A glycine set within a helix is the most distinctive residue of this site: having no side chain, it leaves the backbone open to approach. It belongs to the target, an antibiotic biosynthesis monooxygenase from Actinomycetes. All structures and binding effects here come from computation, not measurement.

Target: MSTRRLIDFEVTSDEGAERVNEALVGVFEALAGQRPDGVRLAYWRVTGGRRFHALIELVDEGPNPLMDIPASRALPGLIGSCVDGGYPRPVTVELVGSYGFDV

Starting binder, an 83-residue minibinder: SYKILSEEEKEEMIEALEKAANRMKKIAKEREGSPVGKRLKEIVAKAYQYKHIFTELVEKNQDYREALEKFEELVEEFEKLIQ

The two are predicted to dock like this:
Amino acid sequence: MSTRRLIDFEVTSDEGAERVNEALVGVFEALAGQRPDGVRLAYWRVTGGRRFHALIELVDEGPNPLMDIPASRALPGLIGSCVDGGYPRPVTVELVGSYGFDV
Amino acid sequence: SYKILSEEEKEEMIEALEKAANRMKKIAKEREGSPVGKRLKEIVAKAYQYKHIFTELVEKNQDYREALEKFEELVEEFEKLIQ
């Protein structure tokens, strides 16, 4: 059983947006290399902008696999330092449907 | 060996850590040009990291003690640097 969450945030500077973007590249490189079970993750950045959106799906039982990967463990701290109000609160969502996404 | 928190206690502790991290971020921004400014920014990022880890653990009723201890150590270091 898994929980899906959406995250939305806007960084306060262009420099912050580039730092977050670079960190995200590192996170996805680590995920591709380690291929942990129990997580699905996607990030979008508004083209040329400072706003990011993420979908995070984690298995409900057991430890969060993202906390065992140094790049993903560090990411919330960077995001929190780059936005007003700190790391955004996730909104829990239910999948109503999907079409055309690869796995 | 660690206390299972009520929902109210979880919210209170999460909010307290967030307020502390937000305060440190504000001070670090005010002092970014100072000799300690770079270290202050590093502490702020780590504080948000451990606040997030703490939040994940308490929401799953898991052992949050190490995350809390590391957060508190960061606050202590921050305070020493700005004295």
């Amino acid at each position: 059983m898994s929980t899906r969450r959406l995250i939305d945030f806007e960084v306060t500077s262009d420099e912050g947006a580039e730092r977050v973007n670079e960190a995200l590249v590192g996170v996805f490189e680590a995920l591709a290399g380690q291929r942990p079970d129990g997580v699905r993750l996607a990030y979008w950045r508004v083209t040329g902008g400072r706003r990011f959106h993420a979908l995070i799906e984690l298995v409900d039982e057991g430890p969060n696999p993202l906390m065992d990967i140094p790049a993903s463990r560090a990411l919330p701290g960077l995001i929190g330092s780059c936005v007003d109000g700190g790391y955004p609160r996730p909104v829990t969502v239910e999948l109503v449907g999907s079409y055309g996404f690869d796995v | 060996s660690y206390k299972i928190l009520s929902e109210e206690e979880k919210e209170e502790m999460i909010e307290a850590l967030e307020k502390a991290a937000n305060r440190m971020k504000k001070i670090a921004k005010e002092r970014e040009g100072s000799p300690v400014g770079k270290r202050l920014k590093e502490i702020v990022a780590k504080a948000y990291q451990y606040k997030h880890i703490f939040t994940e653990l308490v929401e799953k009723n898991q052992d949050y003690r190490e995350a809390l201890e590391k957060f508190e150590e960061l606050v202590e270091e921050f305070e020493k640097l700005i004295q």

That glycine is the target's Gly77, and it faces the binder's second helix. Each candidate makes one swap in the parent, the best design so far, and is compared with it.

## Candidate 1: position 22

In a word, the prediction for p.Asn22Glu is worse. Asn22, in the binder's first helix, only grazes the target's Gly85 and Gly86. Glutamate adds length and negative charge beside this loop, but it cannot be placed reliably, so the cause is uncertain.

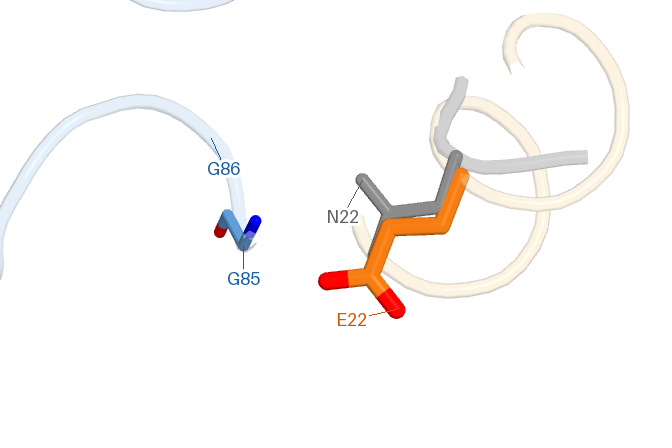
The p.Asn22Glu swap near target Gly85 and Gly86, with the old side chain gray, the new one orange and target residues blue. Each close-up shows one of several predicted models, with close polar atoms joined by dashes; the discussion ignores those that don't recur across predictions.

## Candidate 2: position 51

With p.Lys51Gln, predicted binding rises sharply. Neither side chain at this second-helix position makes steady contact with the target. Elsewhere, the binder's Glu18 gains a salt bridge to the target's Arg89. Removing a positive charge may help indirectly, though the contacts do not show how. This becomes the parent.

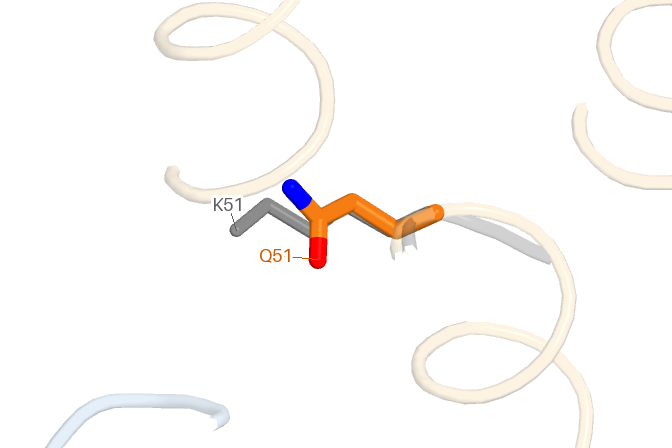
The p.Lys51Gln swap, with no target residue close enough to draw.

## Candidate 3: position 60

According to the structural model, p.Lys60Ile decreases binding. The binder's Lys60, in the second helix, hydrogen-bonds to the backbone of the target's Gly62. Isoleucine rests against neighboring Pro63 but has no side-chain donor. The trade looks unfavorable, even though the binder's Glu56 regains a salt bridge to target Arg5 seen in the starting design.

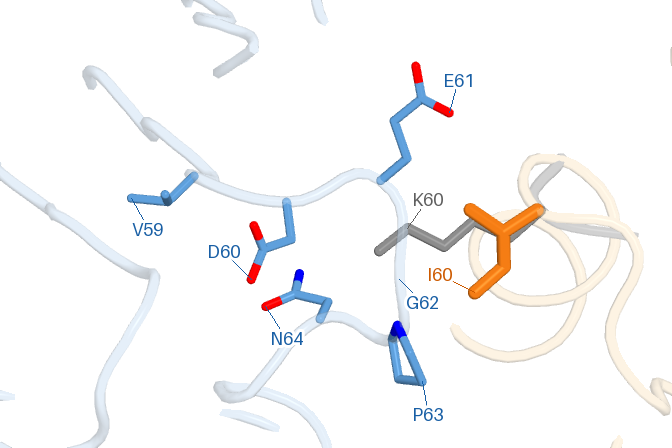
The p.Lys60Ile swap beside the target loop around Gly62 and Pro63.

## Candidate 4: position 22

Summary for p.Asn22Asp: a predicted setback. In the current parent, Asn22 sits against the target's Gly85, whereas aspartate only brushes Gly85 and Gly86. Aspartate is nearly asparagine's size, so the two acidic swaps together point to charge as the likelier problem.

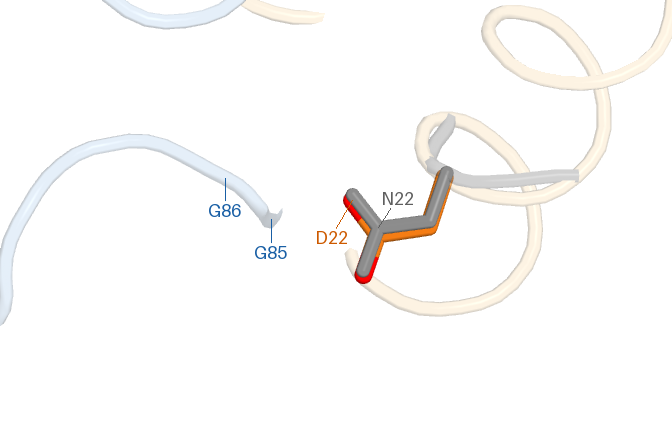
The p.Asn22Asp swap near target Gly85 and Gly86.

## Candidate 5: position 18

The one-word forecast for p.Glu18Asp is worse. Aspartate keeps the charge of this first-helix residue but is one carbon shorter, apparently too short for the salt bridge to target Arg89, and merely skims Gly86. The binder's Asn22 gains a hydrogen bond to that glycine's backbone, while its Gln49 loses contact with target Ala74.

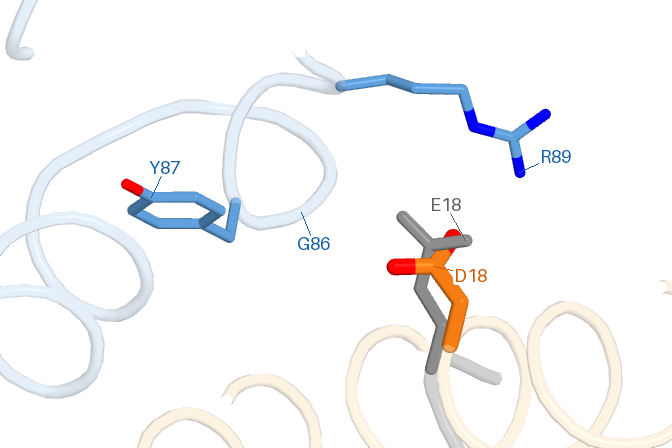
The p.Glu18Asp swap with target Gly86, Tyr87 and Arg89.

## Candidate 6: position 60

Given p.Lys60Tyr, modelled binding drops. Tyrosine lies against the target's Glu61 and Gly62 without making lysine's backbone hydrogen bond. Again the binder's Glu56 pairs with target Arg5, and again that is not enough. This loop, which includes acidic residues, probably suits a flexible, positive donor better than extra bulk.

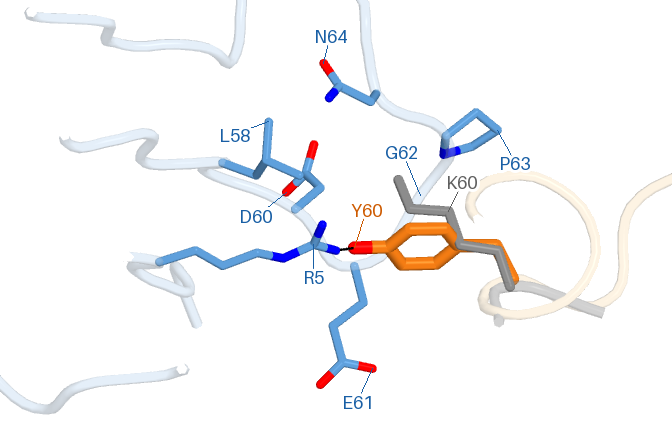
The p.Lys60Tyr swap beside target Glu61, Gly62 and Pro63.

## Candidate 7: position 49

In the model, p.Gln49Met leaves binding essentially unaffected. Methionine leans on the target's Arg73 and Ala74 just as glutamine does, so this second-helix position seems to have no need of an amide. The parent keeps Gln49.

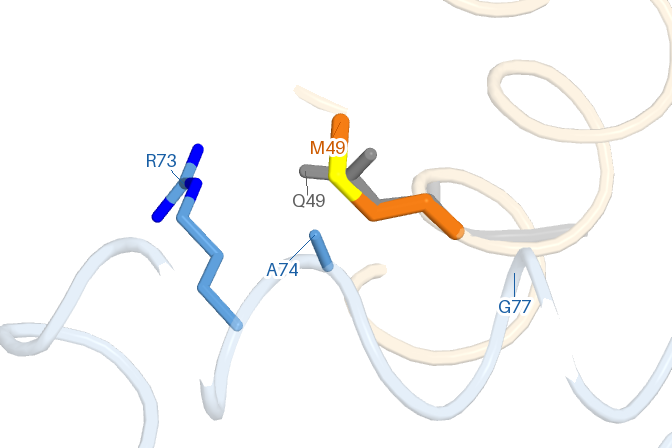
The p.Gln49Met swap with target Arg73, Ala74 and Gly77.

## Candidate 8: position 45

For p.Ala45Thr, the computed verdict is an improvement. The binder's Ala45, in the second helix, hardly reaches the target's Gly77 and Ser81. Threonine settles against Gly77 and hydrogen-bonds to Ser81, plausibly filling space that the glycine leaves open. Binder Glu56 also recovers its salt bridge to target Arg5. This is the new parent.

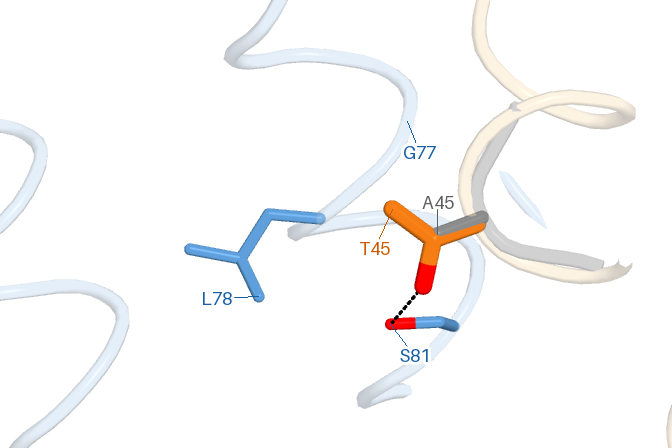
The p.Ala45Thr swap with target Gly77, Leu78 and Ser81.

## Candidate 9: position 49

Put briefly, p.Gln49Asp is predicted to be far worse. Glutamine contacts the target's Arg73 and Ala74, but aspartate has no dependable modelled position. Its short reach, its charge or its poorer fit to a helix could each contribute.

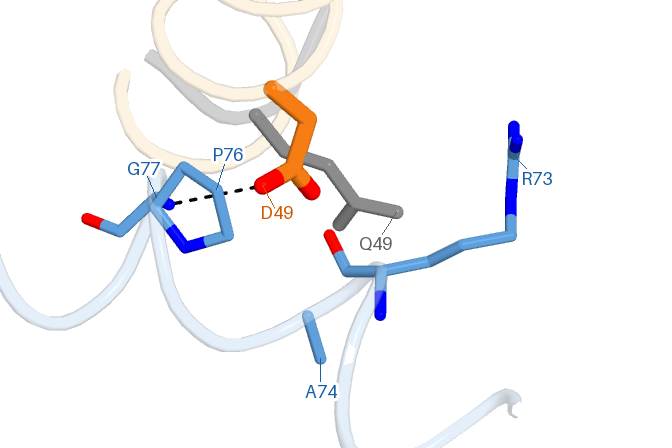
The p.Gln49Asp swap near target Arg73, Ala74, Pro76 and Gly77.

## Candidate 10: position 56

Expected binding stays about level with p.Glu56Asp. The shorter second-helix side chain gives up the salt bridge to target Arg5, but hydrogen-bonds to and rests on Asn64 while still touching Met67. One polar partner apparently substitutes for another. Glu56 stays.

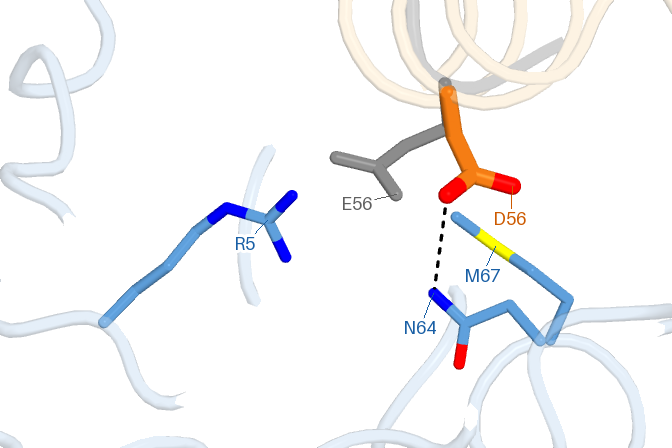
The p.Glu56Asp swap with target Arg5, Asn64 and Met67.

## Candidate 11: position 53

The model has p.Ile53Pro greatly decreasing binding. The binder's Ile53 spans the target's Met67 and Arg73, while proline touches only Met67. Proline also lacks a backbone NH and probably distorts the second helix. Consistent with that, binder Thr45, Glu56 and Lys60 all lose their polar contacts. A new salt bridge from binder Glu11 to target Arg89 does not compensate.

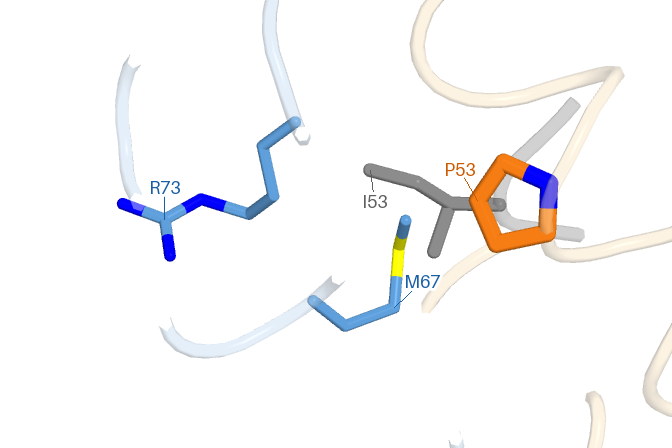
The p.Ile53Pro swap with target Met67 and Arg73.

## Candidate 12: position 49

Summary for p.Gln49Glu: a neutral change in predicted binding. Glutamate keeps contact with the target's Ala74, though not Arg73. Since it shares aspartate's charge, charge alone cannot explain that earlier result. The tolerated glutamine, methionine and glutamate are all longer and more at home in a helix. Gln49 remains.

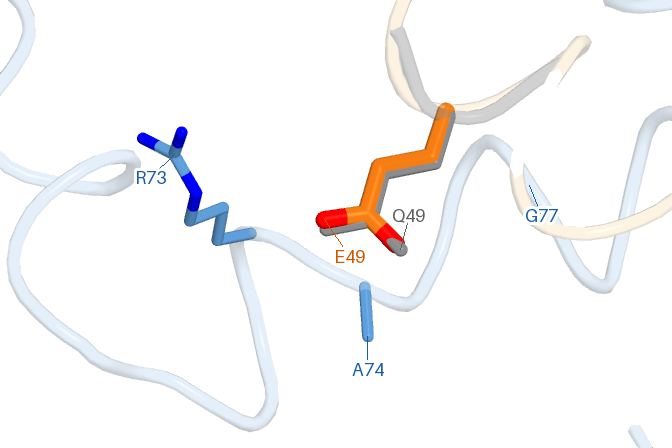
The p.Gln49Glu swap with target Arg73, Ala74 and Gly77.

## Candidate 13: position 45

If one word must describe the prediction for p.Thr45Ile, it is better. Isoleucine keeps the contact with target Gly77 and loses the hydrogen bond to Ser81. This suggests that covering the glycine with nonpolar surface matters more than that bond. Ile45 is carried forward.

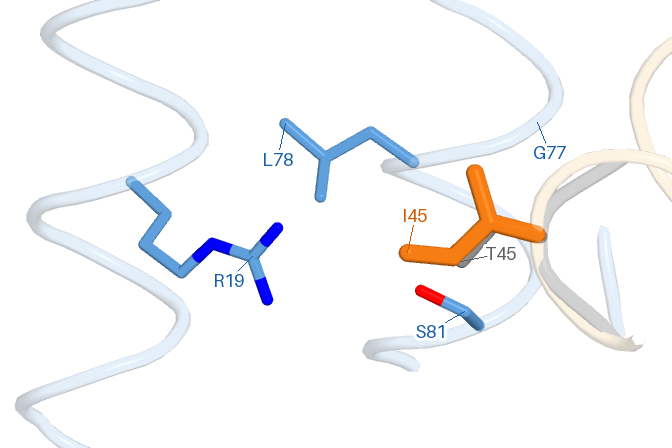
The p.Thr45Ile swap with target Arg19, Gly77, Leu78 and Ser81.

## Candidate 14: position 48

With p.Tyr48Ser, computed binding falls steeply. The binder's Tyr48, in the second helix, lies across the target's Gly77, Gly80, Ser81 and Gly86, an open surface well suited to a flat ring. Serine reaches only Gly77, and the lost coverage is the likely main cost. Binder Lys41 also comes close to target Arg19, bringing like charges together.

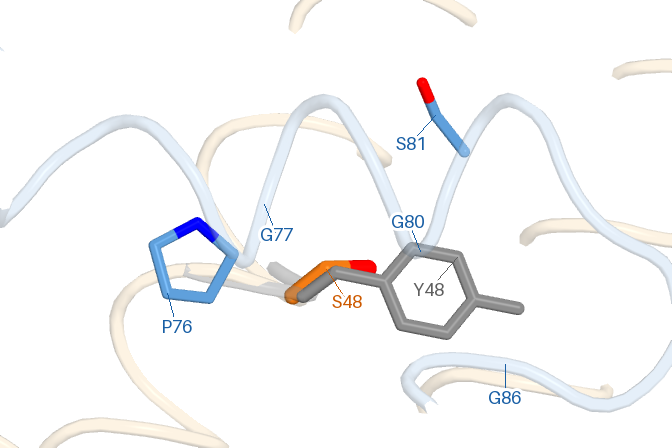
The p.Tyr48Ser swap with target Gly77, Gly80, Ser81 and Gly86.

## Candidate 15: position 6

According to the model, p.Ser6Asn leaves binding much as it was. Neither residue in this binder loop makes lasting contact with the target, so there is probably little to gain or lose. Ser6 is retained.

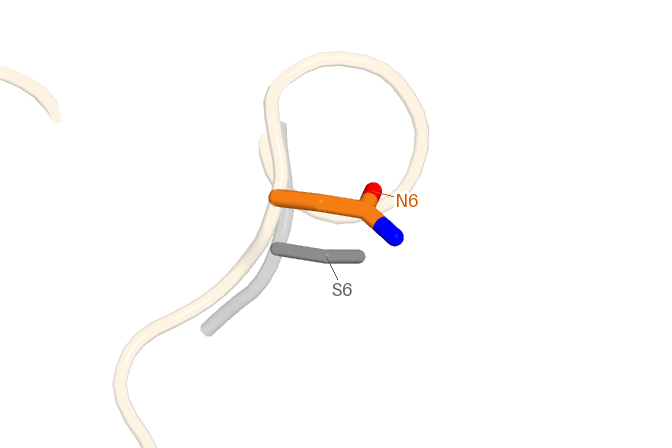
The p.Ser6Asn swap, with no target residue near enough to draw.

## Candidate 16: position 45

The computed result for p.Ile45Phe is a setback. Phenylalanine keeps isoleucine's contact with target Gly77 and adds Leu78, so more contact need not mean a better fit. The gains from alanine to threonine to isoleucine seem to reach a limit of size or shape here. Ile45 stays.

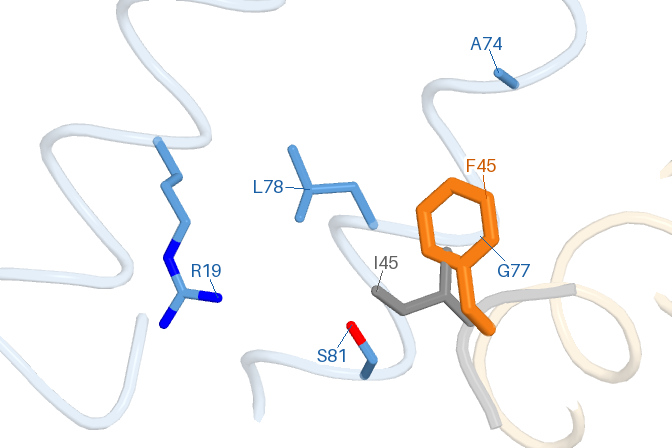
The p.Ile45Phe swap near target Ala74, Gly77, Leu78 and Ser81.

## What the target wants

The best design is candidate 13, carrying p.Lys51Gln and p.Ala45Ile. It is predicted to bind far better than the starting design, with a confidently modelled interface.

Final binder: SYKILSEEEKEEMIEALEKAANRMKKIAKEREGSPVGKRLKEIVIKAYQYQHIFTELVEKNQDYREALEKFEELVEEFEKLIQ

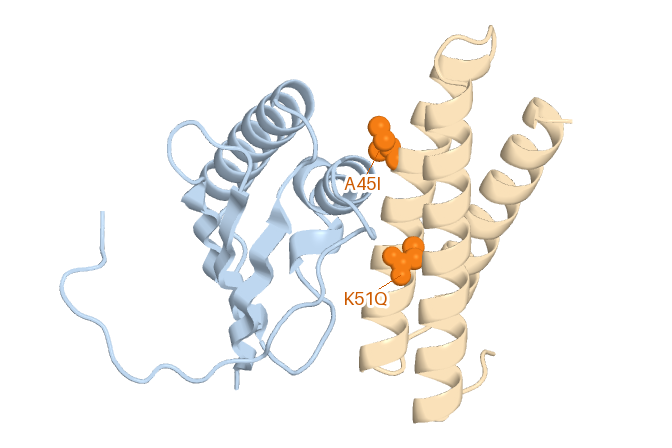
The final complex, with the target pale blue, the binder pale orange and the side chains changed from the start as orange spheres.

The predictions favor an intact second helix on the binder, with a medium, branched, nonpolar side chain at 45 over target Gly77 and a broad ring at 48 across the glycine-rich surface. Binder Ile53 covers target Met67 and Arg73, and position 49 accepts several long side chains. Glutamine is preferred to lysine at 51, for reasons that remain unclear.

Around the edges, the predictions favor the binder's neutral Asn22 beside target Gly85 and its Lys60 bonded to the Gly62 backbone. Either acid serves at 56, where the final glutamate hydrogen-bonds to target Asn64. Glutamate beats aspartate at 18, although its bridge to target Arg89 is not among the final contacts. Binder Lys25 bonds to the backbone of target Gly80 and Val83, His52 meets Pro76 and Tyr87, and Leu57 meets Met67, but these three positions are untested.

In the binder, the predictions argue against acids at 22, phenylalanine at 45, serine at 48, aspartate at 49, proline at 53, and isoleucine or tyrosine at 60.